Mutations in a minibinder against a Clostridiaceae Spo0A homolog

The target was the stage 0 sporulation protein A homolog from a Clostridiaceae bacterium.

Target sequence, possibly a single domain of the protein: MENATVLSVIVVEDSQYFADLTVRILKRSGLKLKSRIVSTKSALLEALKEDRYDIILSDNVMPGFSALSALEIKNDMCSDIPFIIVSEDVSQKDLEEAFRNGCDSYVPKERITDLPKVVRQVLSASDHGM

Starting minibinder sequence: HETPEETFQRKLRAFYEENLAFIEGLLASGEITPAQAAKMKREMDRLMRMMTKRFYAELAAAQ

All structures and binding effects described here were predicted by computation, and none was measured.

The first design changed binder glutamate 43 to arginine and arginine 54 to phenylalanine, both in helix 2. Glu43 had hydrogen-bonded to target Ser15 and contacted Tyr17, while Arg54 had formed a salt bridge with target Glu110 and lain against Arg111. Introducing the pair sharply lowered predicted binding relative to the starting design, which remained the reference, the best design so far. No reliable binding pose emerged, and the effects of the two mutations could not be separated.

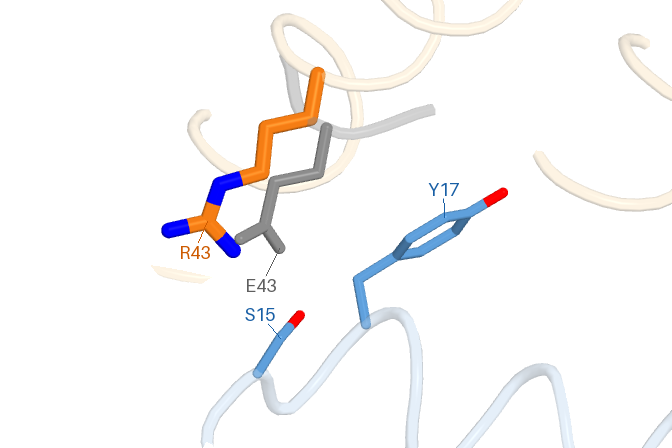
Glutamate 43 to arginine, overlaid on the reference pose near target Ser15 and Tyr17, with the old side chain gray, the new one orange and target residues blue. These views use one predicted model apiece and draw its polar contacts as dashes; the text counts only contacts that most of the models share.

In binder helix 1, phenylalanine 15 to threonine was combined with isoleucine 23 to tryptophan. Phe15 had rested against target Leu21 and Thr113, and Ile23 against target Tyr17. These mutations greatly weakened predicted affinity, and the binder could not be placed with confidence. Lost hydrophobic contact at position 15 or crowding at position 23 could have been responsible.

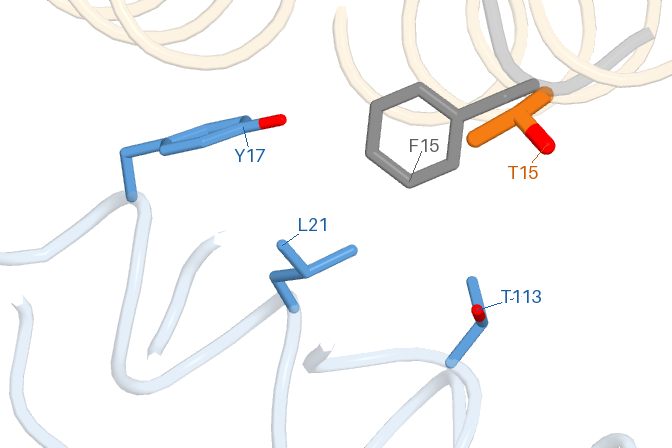
Phenylalanine 15 to threonine, overlaid on the reference pose, with target Tyr17, Leu21 and Thr113.

Asparagine 19 to histidine altered a helix 1 residue that had hydrogen-bonded to target Tyr17 and Arg24 and also packed against that tyrosine. The binder bearing it fell far short of the reference in predicted binding. His19 lay against target Leu21 and made neither bond, suggesting that the compact amide linked two partners in a way the larger ring could not.

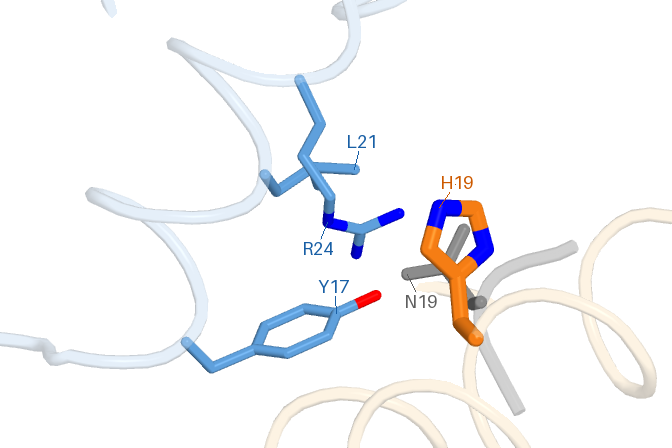
Asparagine 19 to histidine, with target Tyr17, Leu21 and Arg24.

The next design paired glutamate 18 to aspartate in helix 1 with leucine 47 to glutamine in helix 2. Glu18 had formed a salt bridge with target Arg28, and Leu47 had contacted target Phe18. This form was predicted to bind less well than the reference. It adopted a different pose, with Asp18 hydrogen-bonded to target Thr113 and Gln47 to target Ser15, alongside Tyr17 and Phe18. Shortening the acid or making a hydrophobic contact polar may have destabilized the original arrangement.

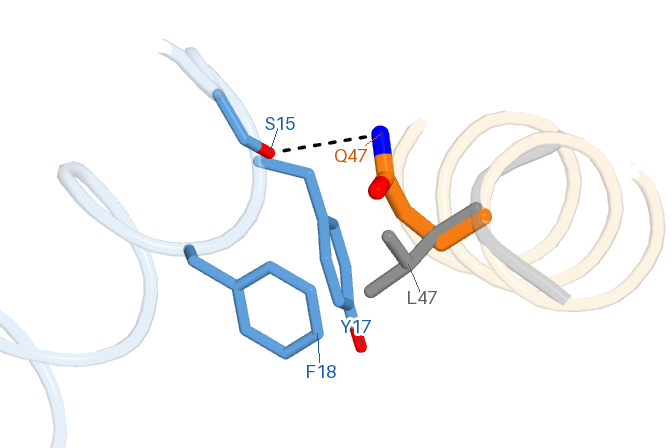
Leucine 47 to glutamine, with the reference binder overlaid on the variant's pose near target Ser15, Tyr17 and Phe18.

Glutamate 43 to alanine and methionine 44 to phenylalanine changed neighboring binder residues that had both touched target Tyr17, with Glu43 also bonding to target Ser15. In the calculations, the combination appeared to compromise binding severely. It gave no dependable pose. Alanine has no side-chain hydrogen bond acceptor, and a rigid ring might have fitted poorly where flexible methionine had been, but neither explanation was isolated.

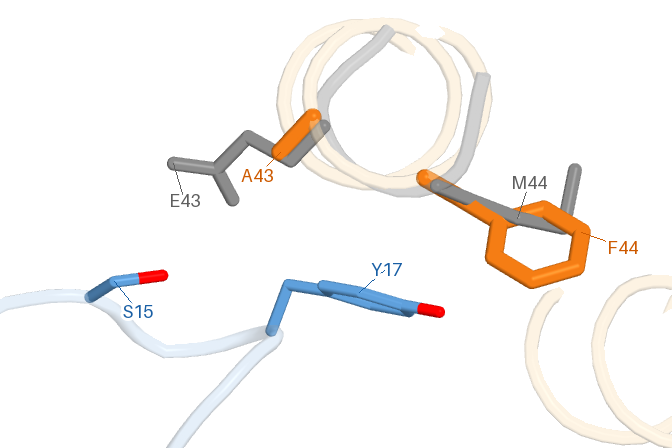
Glutamate 43 to alanine and methionine 44 to phenylalanine, overlaid on the reference pose, with target Ser15 and Tyr17.

Asparagine 19 to tyrosine was then combined with glutamate 43 to glutamine. Binder Asn19 had linked target Tyr17 and Arg24, and binder Glu43 had engaged target Ser15 and Tyr17. Compared with the reference, predicted binding was far worse, and the binder's placement was uncertain. Replacing Asn19 had already been costly alone and might have sufficed, although neutralizing Glu43 could have contributed.

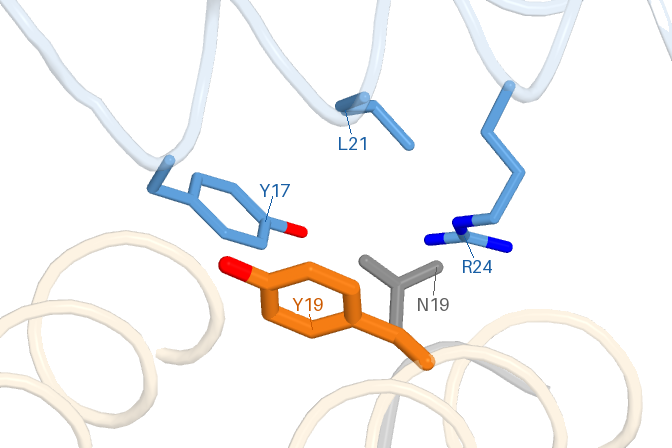
Asparagine 19 to tyrosine, overlaid on the reference pose, with target Tyr17, Leu21 and Arg24.

Arginine 46 to alanine shortened a helix 2 side chain that had formed a salt bridge with target Glu88. Introducing it raised predicted binding, and this design became the reference. Ala46 made no persistent target contact, so the contacts did not explain the gain. Alanine's preference for helices may have helped, and the salt bridge was apparently dispensable.

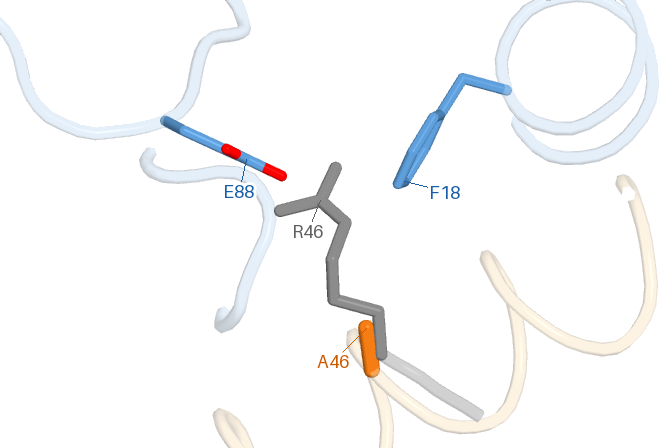
Arginine 46 to alanine, with target Phe18 and Glu88.

With Ala46 retained, glutamine 36 to glutamate changed a helix 2 position that had no stable contact with the target. The mutation left predicted affinity about where it was and was not kept. Glu36 also stayed clear of the target, probably placing the added charge too far away to matter.

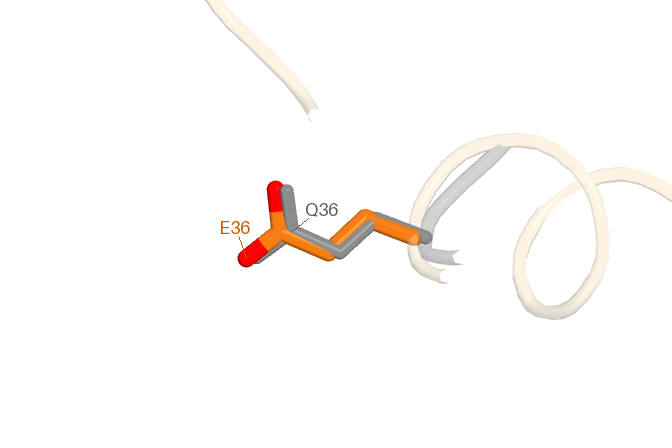
Glutamine 36 to glutamate, with no target residue near enough to be drawn.

Phenylalanine 22 to tyrosine added a hydroxyl to a helix 1 ring that had lain against target Asp20 and Arg24. The binder bearing it outperformed the reference in predicted binding and replaced it. Tyr22 preserved both contacts and added a hydrogen bond to target Asp20, the likely source of the gain, since a carboxylate is a good acceptor for a phenolic hydroxyl. Elsewhere, binder Met40 gained contact with target Gln16, and binder Met50 lost contact with target Glu110.

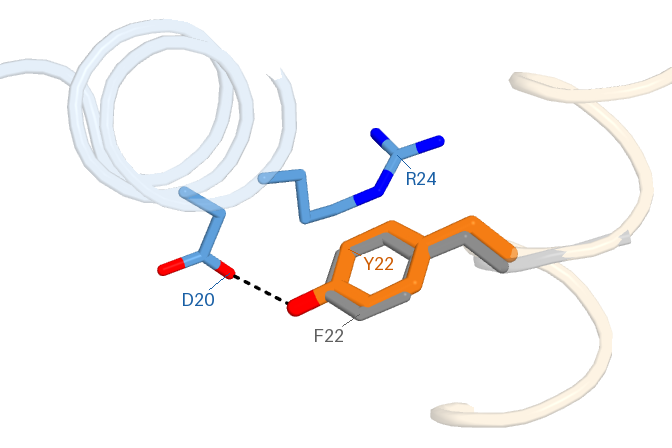
Phenylalanine 22 to tyrosine, with target Asp20 and Arg24.

In the reference carrying Tyr22 and Ala46, glutamate 18 to leucine replaced the salt-bridge partner of target Arg28. This form was predicted to perform far worse against the target. The pose changed, leaving Leu18 against target Arg111 and Thr113. Leucine cannot pair with a charge, and the shift suggested that the salt bridge had helped to position helix 1.

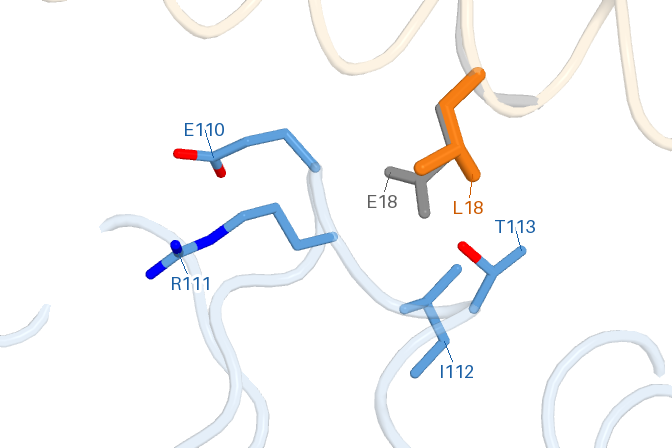
Glutamate 18 to leucine, with the reference binder overlaid on the variant's pose near target Glu110, Arg111, Ile112 and Thr113.

Another design joined glutamate 18 to aspartate with asparagine 19 to histidine. Glu18 had paired with target Arg28, and Asn19 had bonded to target Tyr17 and Arg24. As modelled, the mutations appeared to impair binding greatly. Asp18 formed salt bridges with target Arg24 and Arg28, while His19 bonded to target Tyr17 and touched Leu21 but lacked the bond to Arg24. Given its earlier effect alone, histidine was the likelier cause.

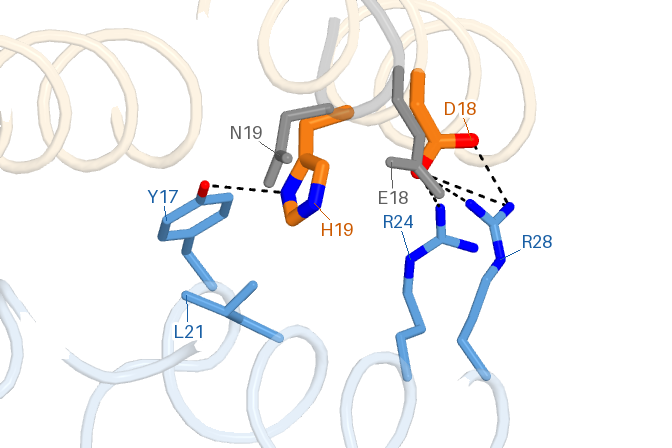
Asparagine 19 to histidine and glutamate 18 to aspartate, with target Tyr17, Leu21, Arg24 and Arg28.

Glutamate 58 to leucine, near the end of binder helix 2, replaced an acid that had paired with target Arg111. Predicted binding was roughly equivalent to that of the reference, which was retained. Leu58 made no lasting target contact, and the salt bridge from binder Arg54 to target Glu110 also disappeared. These charge pairs therefore seemed to contribute little.

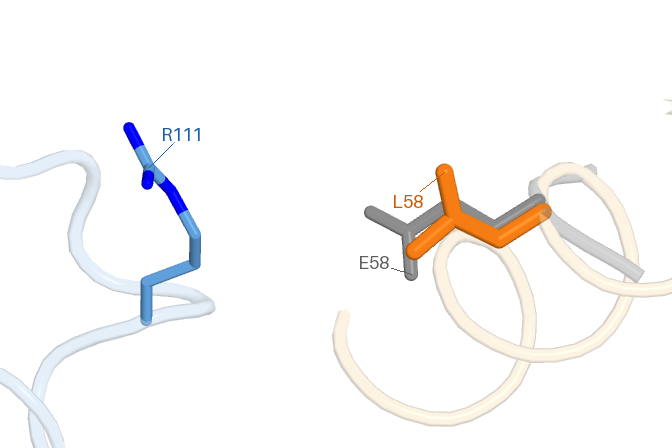
Glutamate 58 to leucine, with target Arg111.

Methionine 44 to asparagine was next combined with arginine 54 to glutamine. Met44 had touched target Tyr17, and Arg54 had paired with target Glu110 while lying against the like-charged Arg111. Introducing both raised predicted binding, and they were carried forward in a new reference. Asn44 stayed against target Tyr17 and added a hydrogen bond to it, and Gln54 contacted only target Glu110. Binder Phe15 gained packing with target Ile25 and binder Leu47 with target Tyr17, while binder Asn19 lost its packing with that tyrosine but kept its hydrogen bonds. The new bond, relief of charge repulsion or both could have accounted for the gain.

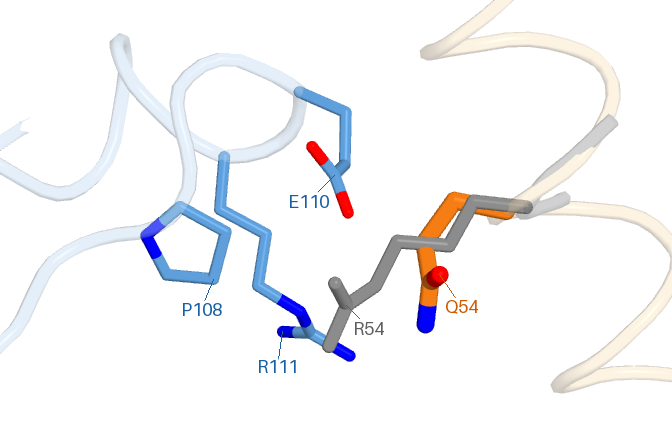
Arginine 54 to glutamine, with target Pro108, Glu110 and Arg111.

Methionine 48 to isoleucine altered a helix 2 residue that had only grazed target Tyr17. The mutation left predicted affinity essentially unchanged and was not adopted. Ile48 had no consistent target contact, as might be expected at the margin of the interface.

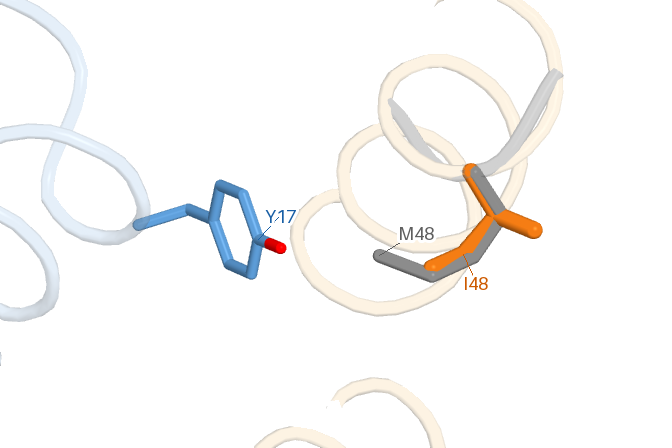
Methionine 48 to isoleucine, with target Tyr17.

Glutamate 43 to aspartate shortened the binder acid that had hydrogen-bonded to target Ser15 and rested against Tyr17. The binder bearing it was predicted to perform like the reference, so Glu43 stayed. Asp43 reproduced both contacts, suggesting that a carboxylate served here at either length.

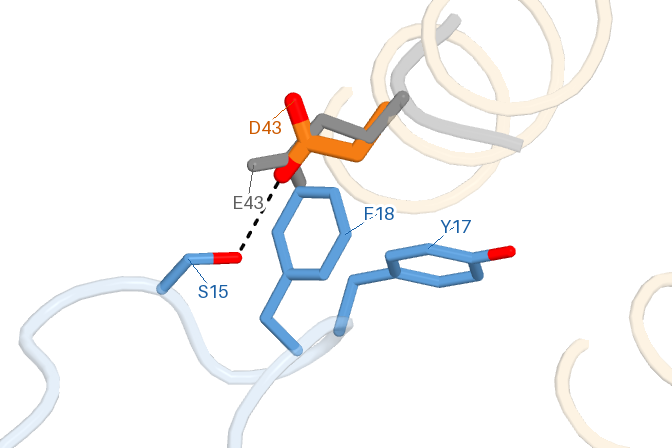
Glutamate 43 to aspartate, with target Ser15, Tyr17 and Phe18.

Asparagine 19 to lysine replaced the binder amide bonded to target Tyr17 and Arg24. This form was predicted to bind far more weakly than the reference, and no trustworthy pose was found. Charged lysine cannot accept a hydrogen bond from target Arg24 and may have repelled it. Like histidine and tyrosine, it was probably also too large for the site.

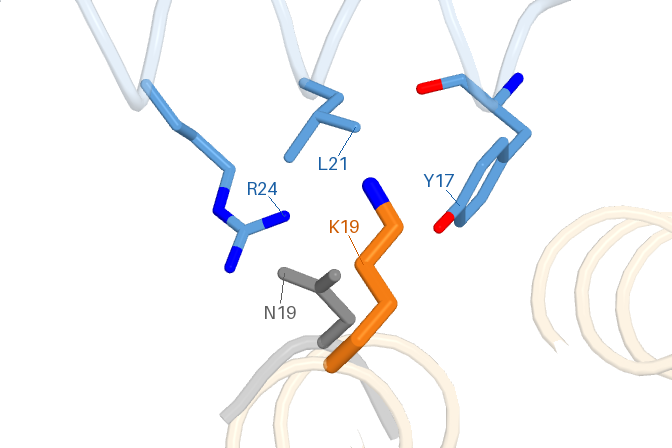
Asparagine 19 to lysine, overlaid on the reference pose, with target Tyr17, Leu21 and Arg24.

Leucine 26 to phenylalanine changed a helix 1 residue that had only brushed target Gln16 and Asp20. In the calculations, it appeared to reduce binding drastically, and it was not kept. The binder could not be positioned reliably, and the slight original contacts did not explain so large a loss. The ring may have crowded the target or the binder's own helices.

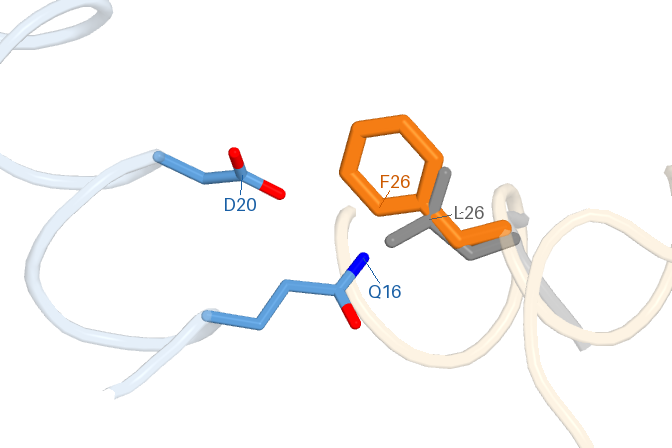
Leucine 26 to phenylalanine, overlaid on the reference pose, with target Gln16 and Asp20.

The best design overall combined phenylalanine 22 to tyrosine, methionine 44 to asparagine, arginine 46 to alanine and arginine 54 to glutamine. It was predicted to bind far better than the starting design, with a confidently modelled interface.

Final minibinder sequence: HETPEETFQRKLRAFYEENLAYIEGLLASGEITPAQAAKMKRENDALMRMMTKQFYAELAAAQ

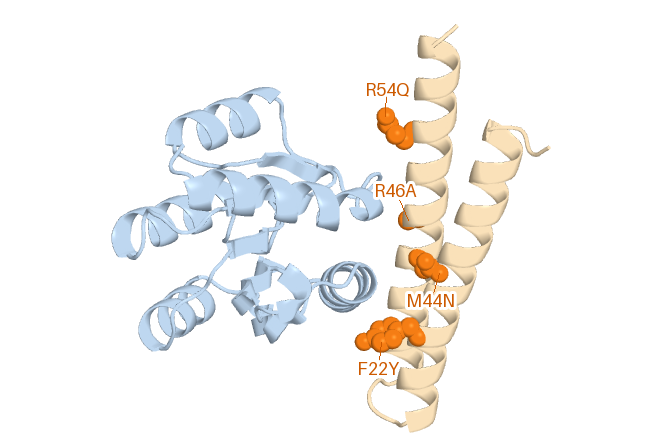
The final complex, with the target pale blue, the binder pale orange and the side chains that differ from the start as orange spheres.

Overall, the predictions favored a binder that surrounded target Tyr17 from both helices, with hydrophobic Ile23, Met40 and Leu47 against it and the small amides Asn19 and Asn44 hydrogen-bonded to it. On helix 1, they favored asparagine at 19, which also reached target Arg24, glutamate at 18 opposite target Arg28, and tyrosine at 22 bonded to target Asp20. Binder Phe15 covered target Leu21, Ile25 and Thr113, although it was never changed alone. On helix 2, either acid at 43 suited target Ser15, alanine was preferred to arginine at 46, and neutral glutamine at 54 was favored when paired with Asn44. Binder positions 36, 48 and 58 tolerated the mutations tried.

The predictions argued against larger side chains at binder position 19, leucine at 18 and phenylalanine at 26. Threonine at 15, glutamine at 47, aspartate at 18, nonacidic residues at 43 and aromatic rings at 23, 44 or 54 were disfavored only in combinations, so the case for avoiding each was less certain.